An exposed patch on a protein poses a chemical problem: its nonpolar groups lie among charged and polar ones that water already serves well, and a binder has to suit both kinds. Here the patch is a largely helical surface of shikimate kinase from Flavihumibacter, and its partner is a 66-residue minibinder.

Target sequence: MHSVNMKIYLIGFMGSGKSHWGRKLSDSLNIPFFDLDDVIVFREGQPITEIFAEKGEEYFRLLEKDTLINLTESHDDFVISSGGGTPCFFGNIDYMKEHGKVIWLNTATPVLIDRLLKEKKHRPLLKDIPDEEMKSFIIKKLHDRKMYYEQAHLALHEEELSLDQIKAAIIHE

Starting binder: MKTYEELAAMPLDEVIEYFREHGGEAVELFREYLRRENKKMTKEERKELWKIIPFFRKALEKQAGR

A model of the two together, with the target as the first chain:
Amino acid sequence: MHSVNMKIYLIGFMGSGKSHWGRKLSDSLNIPFFDLDDVIVFREGQPITEIFAEKGEEYFRLLEKDTLINLTESHDDFVISSGGGTPCFFGNIDYMKEHGKVIWLNTATPVLIDRLLKEKKHRPLLKDIPDEEMKSFIIKKLHDRKMYYEQAHLALHEEELSLDQIKAAIIHE
Amino acid sequence: MKTYEELAAMPLDEVIEYFREHGGEAVELFREYLRRENKKMTKEERKELWKIIPFFRKALEKQAGR
Repeated sequence: MHSVNMKIYLIGFMGSGKSHWGRKLSDSLNIPFFDLDDVIVFREGQPITEIFAEKGEEYFRLLEKDTLINLTESHDDFVISSGGGTPCFFGNIDYMKEHGKVIWLNTATPVLIDRLLKEKKHRPLLKDIPDEEMKSFIIKKLHDRKMYYEQAHLALHEEELSLDQIKAAIIHE
Repeated sequence: MKTYEELAAMPLDEVIEYFREHGGEAVELFREYLRRENKKMTKEERKELWKIIPFFRKALEKQAGR
């Protein structure tokens, strides 16, 4: 089959490389790339931390759902890198599965912890957490979200991450 | 450059053409238009407006600091 619409959603915890791999995949497939959080920030004209502070999490999650739907409906093909919480709200995981292929970048917990400690100051959810509390915070947050990530069509582990492996996963039934 | 009020009074097809013509110079105006008009639009109107998001892709990356 040629001329097949490809709607690809990458999900996974913060630090899993969704945007990194999403952009590489998009360039390789010559289809648009959207970082969902970046489009939300663009719409609101302010960072996600400020959206939460000023309008609350419920407002953000509704905006997130609206953005996801509008990007999905307005483009025939794309790679969307979702936020780490996106699959967990408003049936978004079911929505993404209905409209495209959902791939979980299932990075091992120790790798996530190591990356997030290095990136802590640039991530609003993490910047105020003491370093000694980071491991337990990440483990608990990942535990709470794992039930949604597990619903992906496919999961790729760290040792499986390459552009070729991601492309093979997209073709797999 | 046009104001939001001028754009809000125009047919959508003319609004889209305005944004295509002015490009990145109109990013802030596009943001305001999207924020204020998106909820008022029909589904088909939103589909047409959102098709120009890739055009603003570079501006979106700058907003995110990436």

All structures and effects on binding below are computed by a model, not measured. Each mutant is made from, and compared with, the best design so far, called the parent. Mutations are always in the binder.

## Mutant 1: I53E and R57S

On binder helix 4, I53 grazes target F34, and R57 sits near the like-charged target R23. What do I53E and R57S do together?

Prediction: The mutant ranks far lower, and the model cannot place it with confidence. A carboxylate beside an aromatic ring may cost more than easing the repulsion saves, but the two effects cannot be separated.

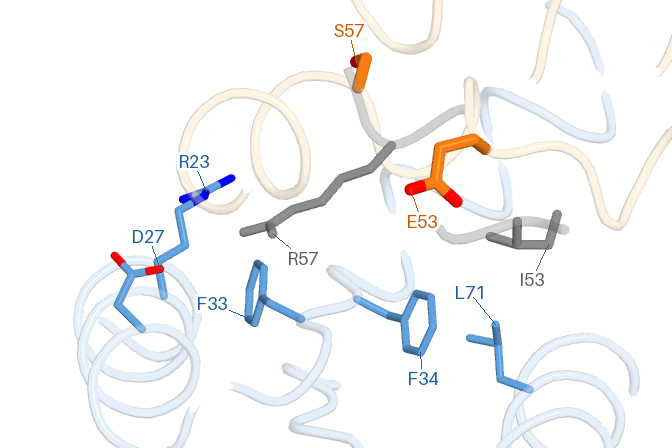
I53E and R57S near target F34 and R23, with old side chains gray, new ones orange and target residues blue. Throughout, dashed lines are the polar contacts of just the one model drawn; the description keeps to bonds found in a majority of the models.

## Mutant 2: E61F and R66F

Binder E61, on helix 4, forms a salt bridge with target R23, and the terminal R66 forms one with target D38. How does E61F with R66F fare?

Prediction: By the model, it is much less likely to bind. The binder shifts, with F61 only brushing target D38 and F66 finding no lasting partner. Phenyl rings cannot replace charge pairs, a likely cause.

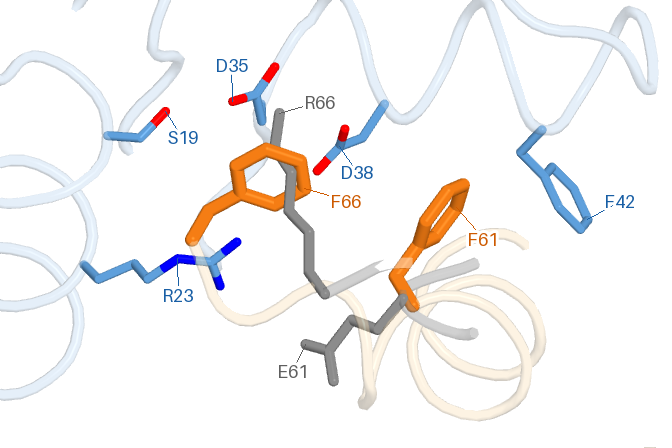
E61F and R66F near target R23 and D38, with the parent overlaid on the mutant's pose.

## Mutant 3: R35E

Binder R35, on helix 3, makes only glancing contact with target R43. Does the charge reversal R35E matter?

Prediction: It is predicted to be strongly deleterious, leaving no reliable binding mode. So faint a contact does not explain this, though repulsion from the site's acidic residues might.

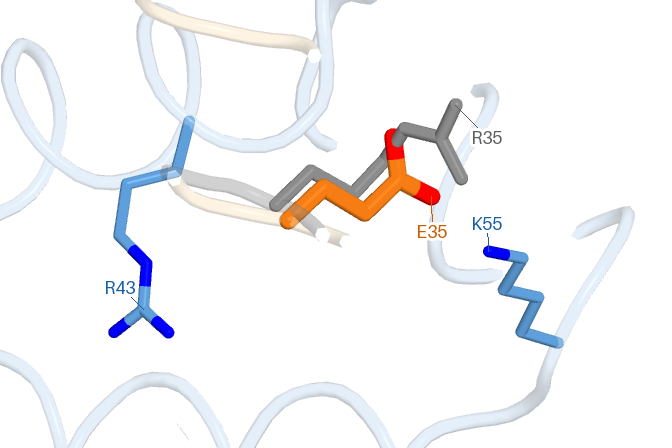
R35E near target R43 and K55, overlaid on the parent's pose.

## Mutant 4: F56M

F56, on binder helix 4, has no consistent contact with the target. What follows from F56M?

Prediction: The mutant ranks higher and becomes the parent. Binder M56 and R57 now rest against target F42, while binder R31 stops packing there and R57 leaves target R23. Flexible methionine may fit where a rigid ring cannot.

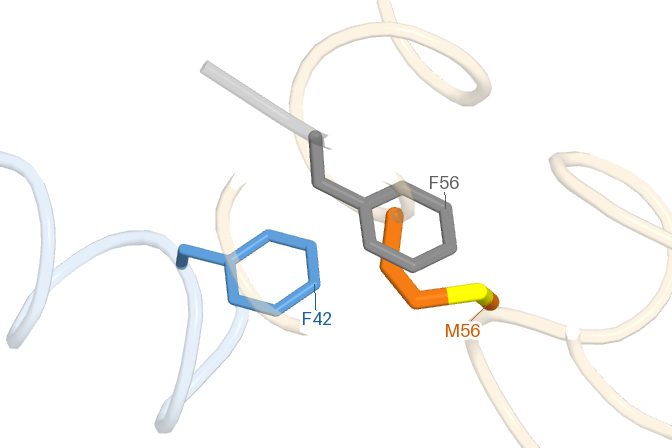
F56M beside target F42.

## Mutant 5: W50H

W50, on binder helix 4, lies against target R43, T67, N70 and L71. How does W50H compare?

Prediction: It ranks far below the parent, with no convincing complex. The smaller, more polar imidazole probably cannot cover the surface that the indole spans.

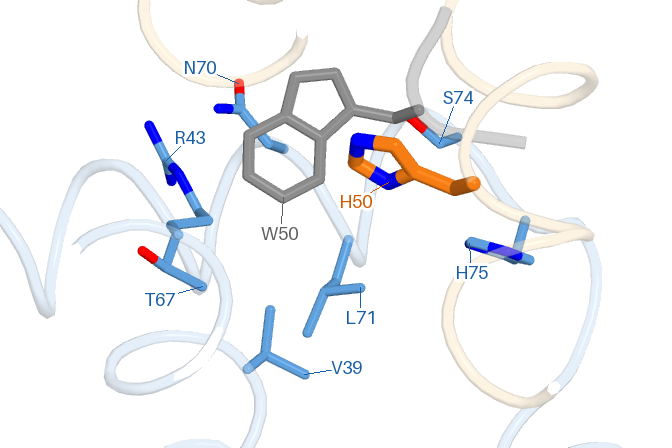
W50H among target R43, T67, N70 and L71.

## Mutant 6: F30I and R31N

On binder helix 3, F30 presses on target F42, while R31 hydrogen-bonds to that residue's backbone and touches target R43 and G45. What is the effect of F30I with R31N?

Prediction: The pair is computed to be highly deleterious, and the binder's position becomes uncertain. Lost aromatic packing, asparagine's short reach, or both could be responsible.

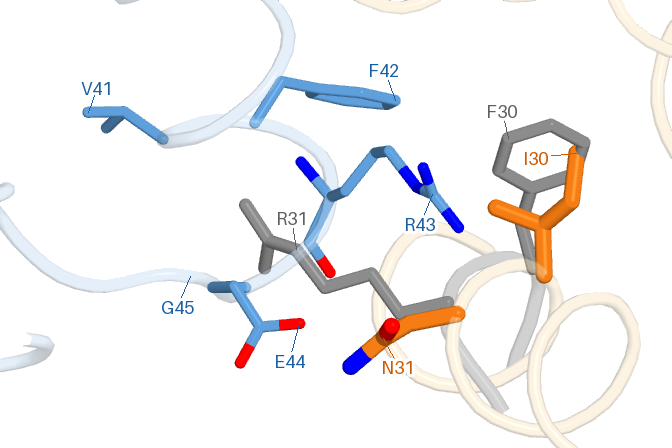
F30I and R31N near target F42, R43 and G45, overlaid on the parent's pose.

## Mutant 7: R31Q and K43R

Binder R31 hydrogen-bonds to the target F42 backbone, and K43, on binder helix 4, leans on target E73. Where do R31Q and K43R leave the design?

Prediction: The model finds it more likely to bind, and both mutations carry forward. Q31 keeps the hydrogen bond and packs against target F42, while binder R43 adds a salt bridge to E73. Binder R35 settles onto target R43 and E44, though binder K47 and M56 loosen from target S74 and F42, respectively. Either mutation could account for the gain.

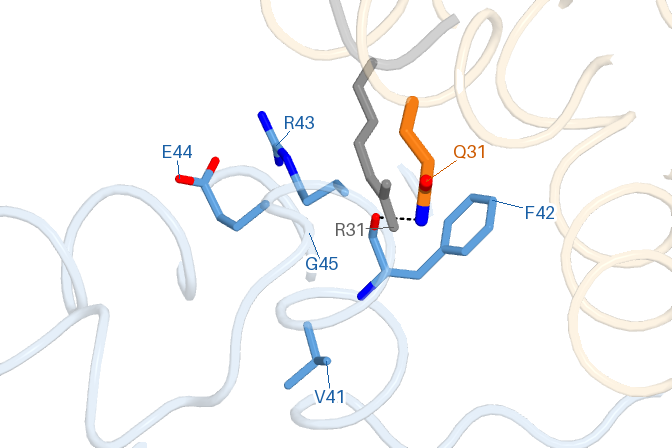
R31Q beside target F42, R43 and G45.

## Mutant 8: I53V

I53, on binder helix 4, now touches target F42. What happens when I53V trims away a carbon?

Prediction: The change is predicted to be neutral, so the parent stays. V53 still meets F42, and binder W50 gains contact with target V39. The extra carbon appears dispensable.

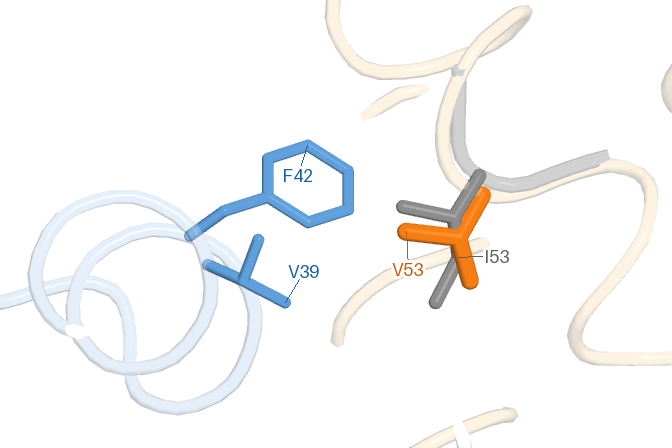
I53V near target V39 and F42.

## Mutant 9: W50F and K51T

Binder W50 covers target R43, T67, N70 and L71, and neighboring K51 rests on target S74. How do W50F and K51T rank?

Prediction: Far lower. F50 retains target R43 and N70 but misses T67 and L71, and T51 only skims target S74 and H75. Binder L34 and R35 lose their packing, although K47 and M56 regain some. An undersized ring would agree with W50H, but K51T may contribute.

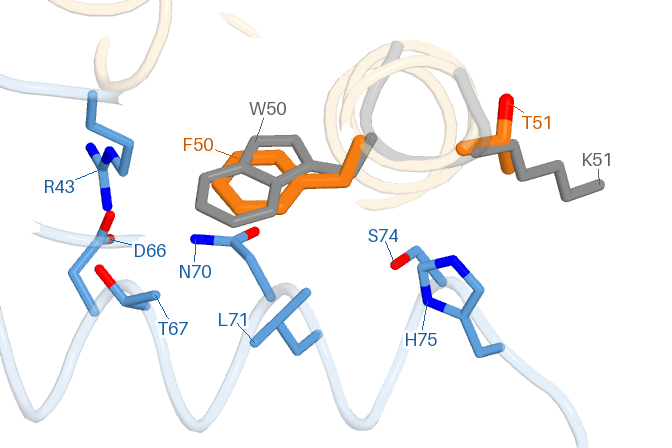
W50F and K51T near target T67, N70, L71 and S74.

## Mutant 10: R35L and W50H

Binder R35 lies along target R43 and E44, while W50 spans target R43, T67, N70 and L71. What comes of combining R35L with W50H?

Prediction: Binding is modelled as much less likely, with no dependable placement. W50H alone does the same in an earlier parent, so this says little about leucine.

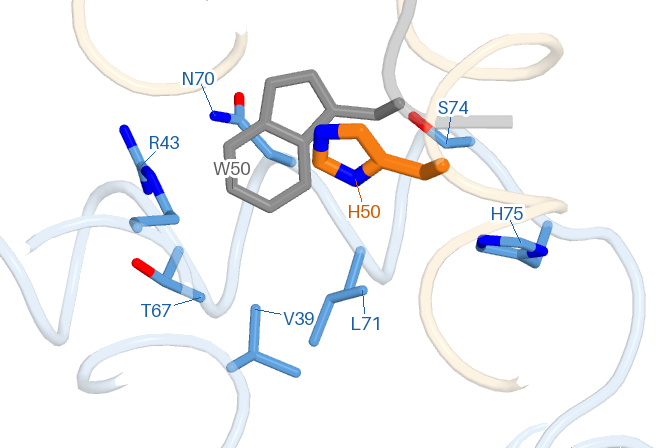
W50H with target R43, T67, N70 and L71.

## Mutant 11: Q31V and M56R

Binder Q31 holds target F42 through packing and a backbone hydrogen bond, whereas M56 scarcely reaches it. What do Q31V and M56R bring?

Prediction: The mutant falls far in rank, and no trustworthy pose emerges. Valine's side chain cannot hydrogen-bond, and arginine brings charge toward a nonpolar cluster; either may be the cause.

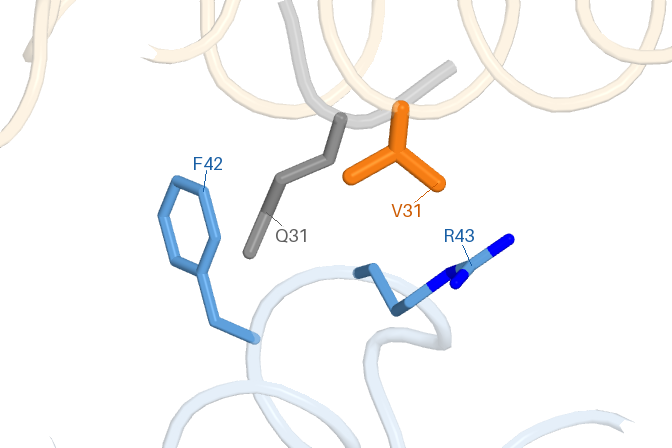
Q31V near target F42 and R43, overlaid on the parent's pose.

## Mutant 12: R35K

Binder R35 contacts target R43 and E44. Does R35K, which swaps guanidinium for an amine, alter the ranking?

Prediction: It ranks about level, and the parent is kept. K35 packs against target E44 and hydrogen-bonds to its backbone. Taken with R35E, this suggests that positive charge matters more here than exact shape.

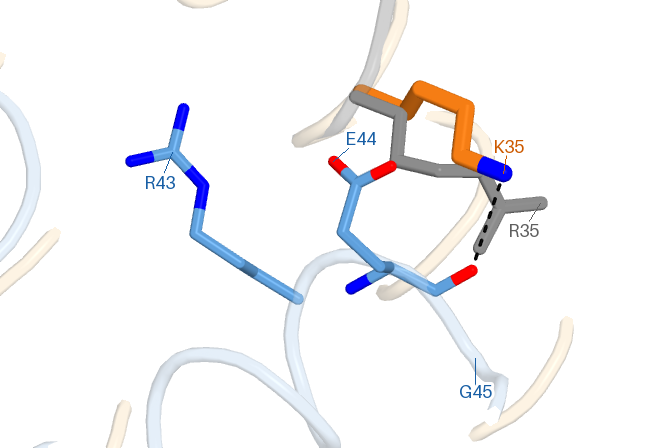
R35K beside target R43, E44 and G45.

## Mutant 13: L34T

L34, on binder helix 3, sits against target R43. What does L34T do?

Prediction: A strongly deleterious effect is expected. T34 makes no persistent target contact, probably because threonine is too short to reach the arginine, whose methylene groups offer nonpolar surface despite its charged tip.

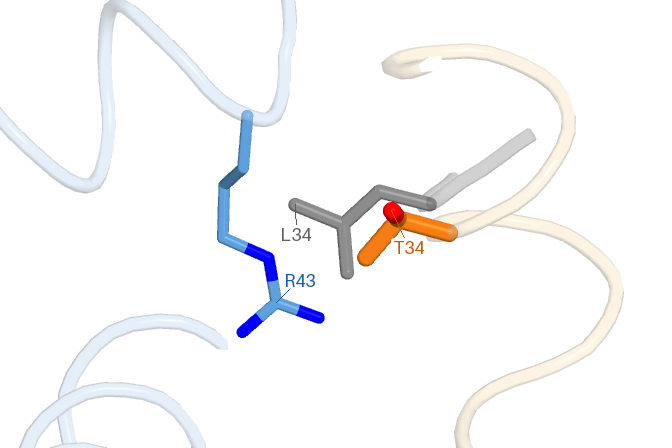
L34T beside target R43.

## Mutant 14: R57M

Binder R57 now forms a salt bridge with target D38 and lies against target V39 and F42. How does R57M fare?

Prediction: It is predicted to be beneficial and gives the new parent. M57 gives up the salt bridge but packs against D38, V39 and F42. Methionine plausibly supplies the reach without the cost of partly burying a charge.

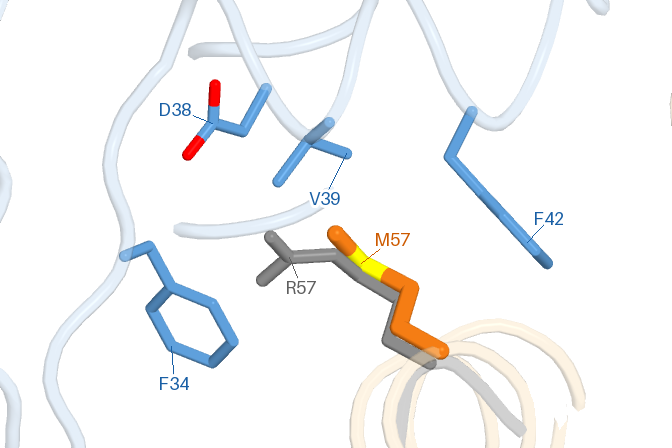
R57M among target D38, V39 and F42.

## Mutant 15: V27F and R43Q

V27, on binder helix 3, touches target F42, and binder R43 pairs with the charge of target E73. What results from V27F with R43Q?

Prediction: This mutant ranks lower. F27 still contacts target F42, but binder Q31 stops packing there, and Q43 meets E73 with a hydrogen bond in place of the salt bridge. Crowding and the lost charge pair are both candidate reasons.

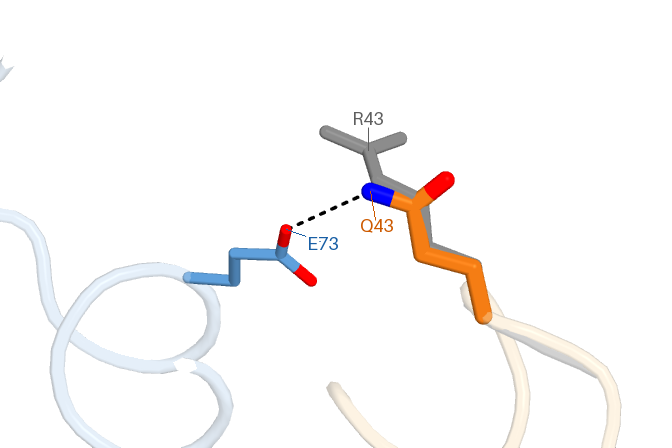
Binder R43Q beside target E73.

## Mutant 16: Q31L

Binder Q31 both touches target F42 and hydrogen-bonds to its backbone. How does Q31L, similar in size but nonpolar, compare?

Prediction: The model makes it far less likely to bind. L31 keeps the packing without the hydrogen bond, and binder F30 and L34 lose their hold on target F42 and R43. The bond may help seat helix 3.

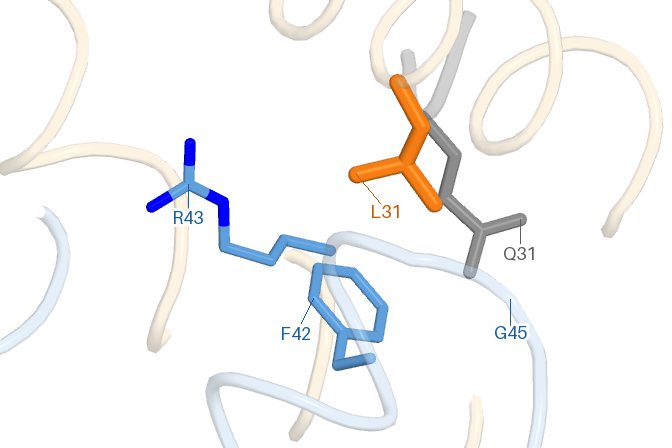
Q31L near target F42, R43 and G45.

## Mutant 17: Q31M

Binder Q31 reaches target F42 with an unbranched side chain. What about Q31M, which is also unbranched?

Prediction: It too ranks far lower. M31 touches F42 without the hydrogen bond. Binder R35 bonds to that backbone instead and W50 reaches target V39, but binder F30, L34 and N38 lose contacts. The bond apparently needs to come from position 31.

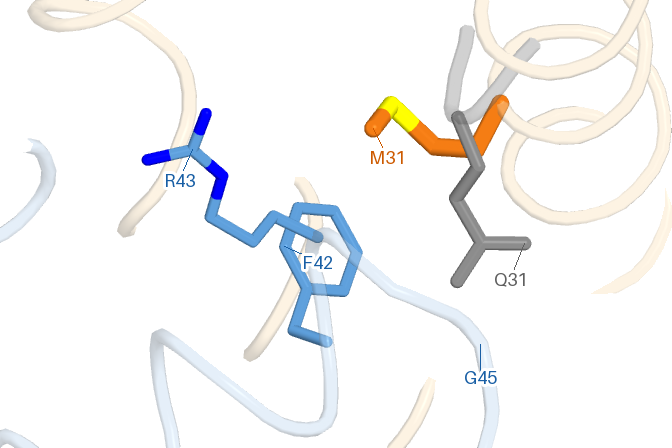
Q31M near target F42, R43 and G45.

## Mutant 18: M57L

Binder M57 stretches across target D38, V39 and F42. What is the effect of M57L?

Prediction: It is predicted to be deleterious. L57 keeps only F42, suggesting that shorter, branched leucine cannot span the same surface.

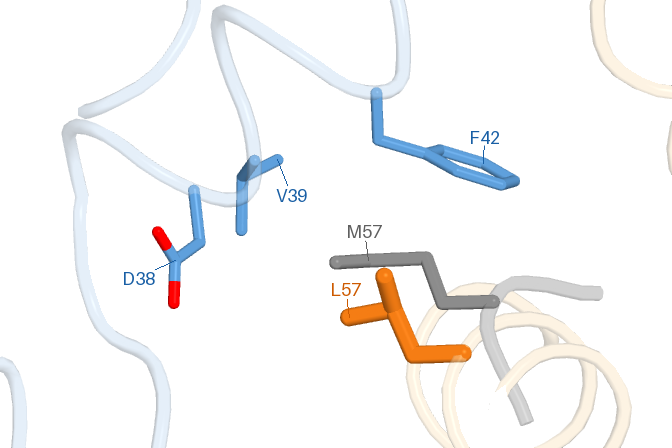
M57L beside target D38, V39 and F42.

## What the predictions favor

The best design is mutant 14, which carries R31Q, K43R, F56M and R57M. It ranks far above the start, and its interface is predicted with confidence.

Final binder: MKTYEELAAMPLDEVIEYFREHGGEAVELFQEYLRRENKKMTREERKELWKIIPFMMKALEKQAGR

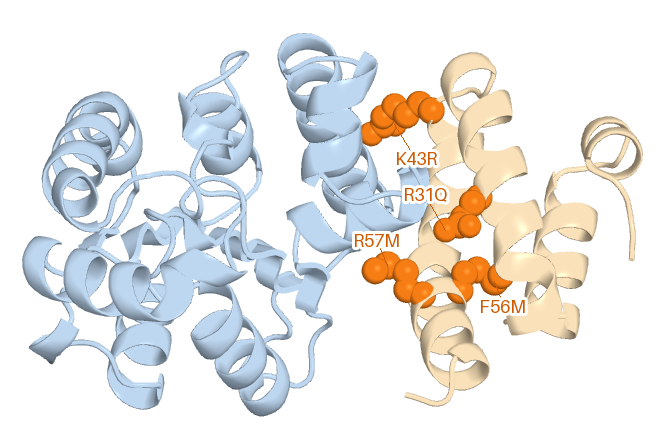
The final complex, with the target pale blue, the binder pale orange and the mutated side chains as orange spheres.

The predictions favor a binder that surrounds target F42 with nonpolar side chains, here V27, F30, I53, M56, M57 and L60. Methionine is preferred at 56 and 57, while valine serves about equally at 53. Binder position 31 calls for a hydrogen-bond donor long enough to reach the F42 backbone, such as glutamine. Nearby, the model favors tryptophan at 50 to span target R43, T67, N70 and L71, and leucine at 34 to cover target R43.

At the edges, it favors a positive residue at binder position 35 and, less certainly, arginine at 43 facing target E73. The changes to avoid are a nonpolar residue at 31, a short polar one at 34, an acid at 35, a smaller ring at 50, and replacing the charges at both 61 and 66 with aromatic rings.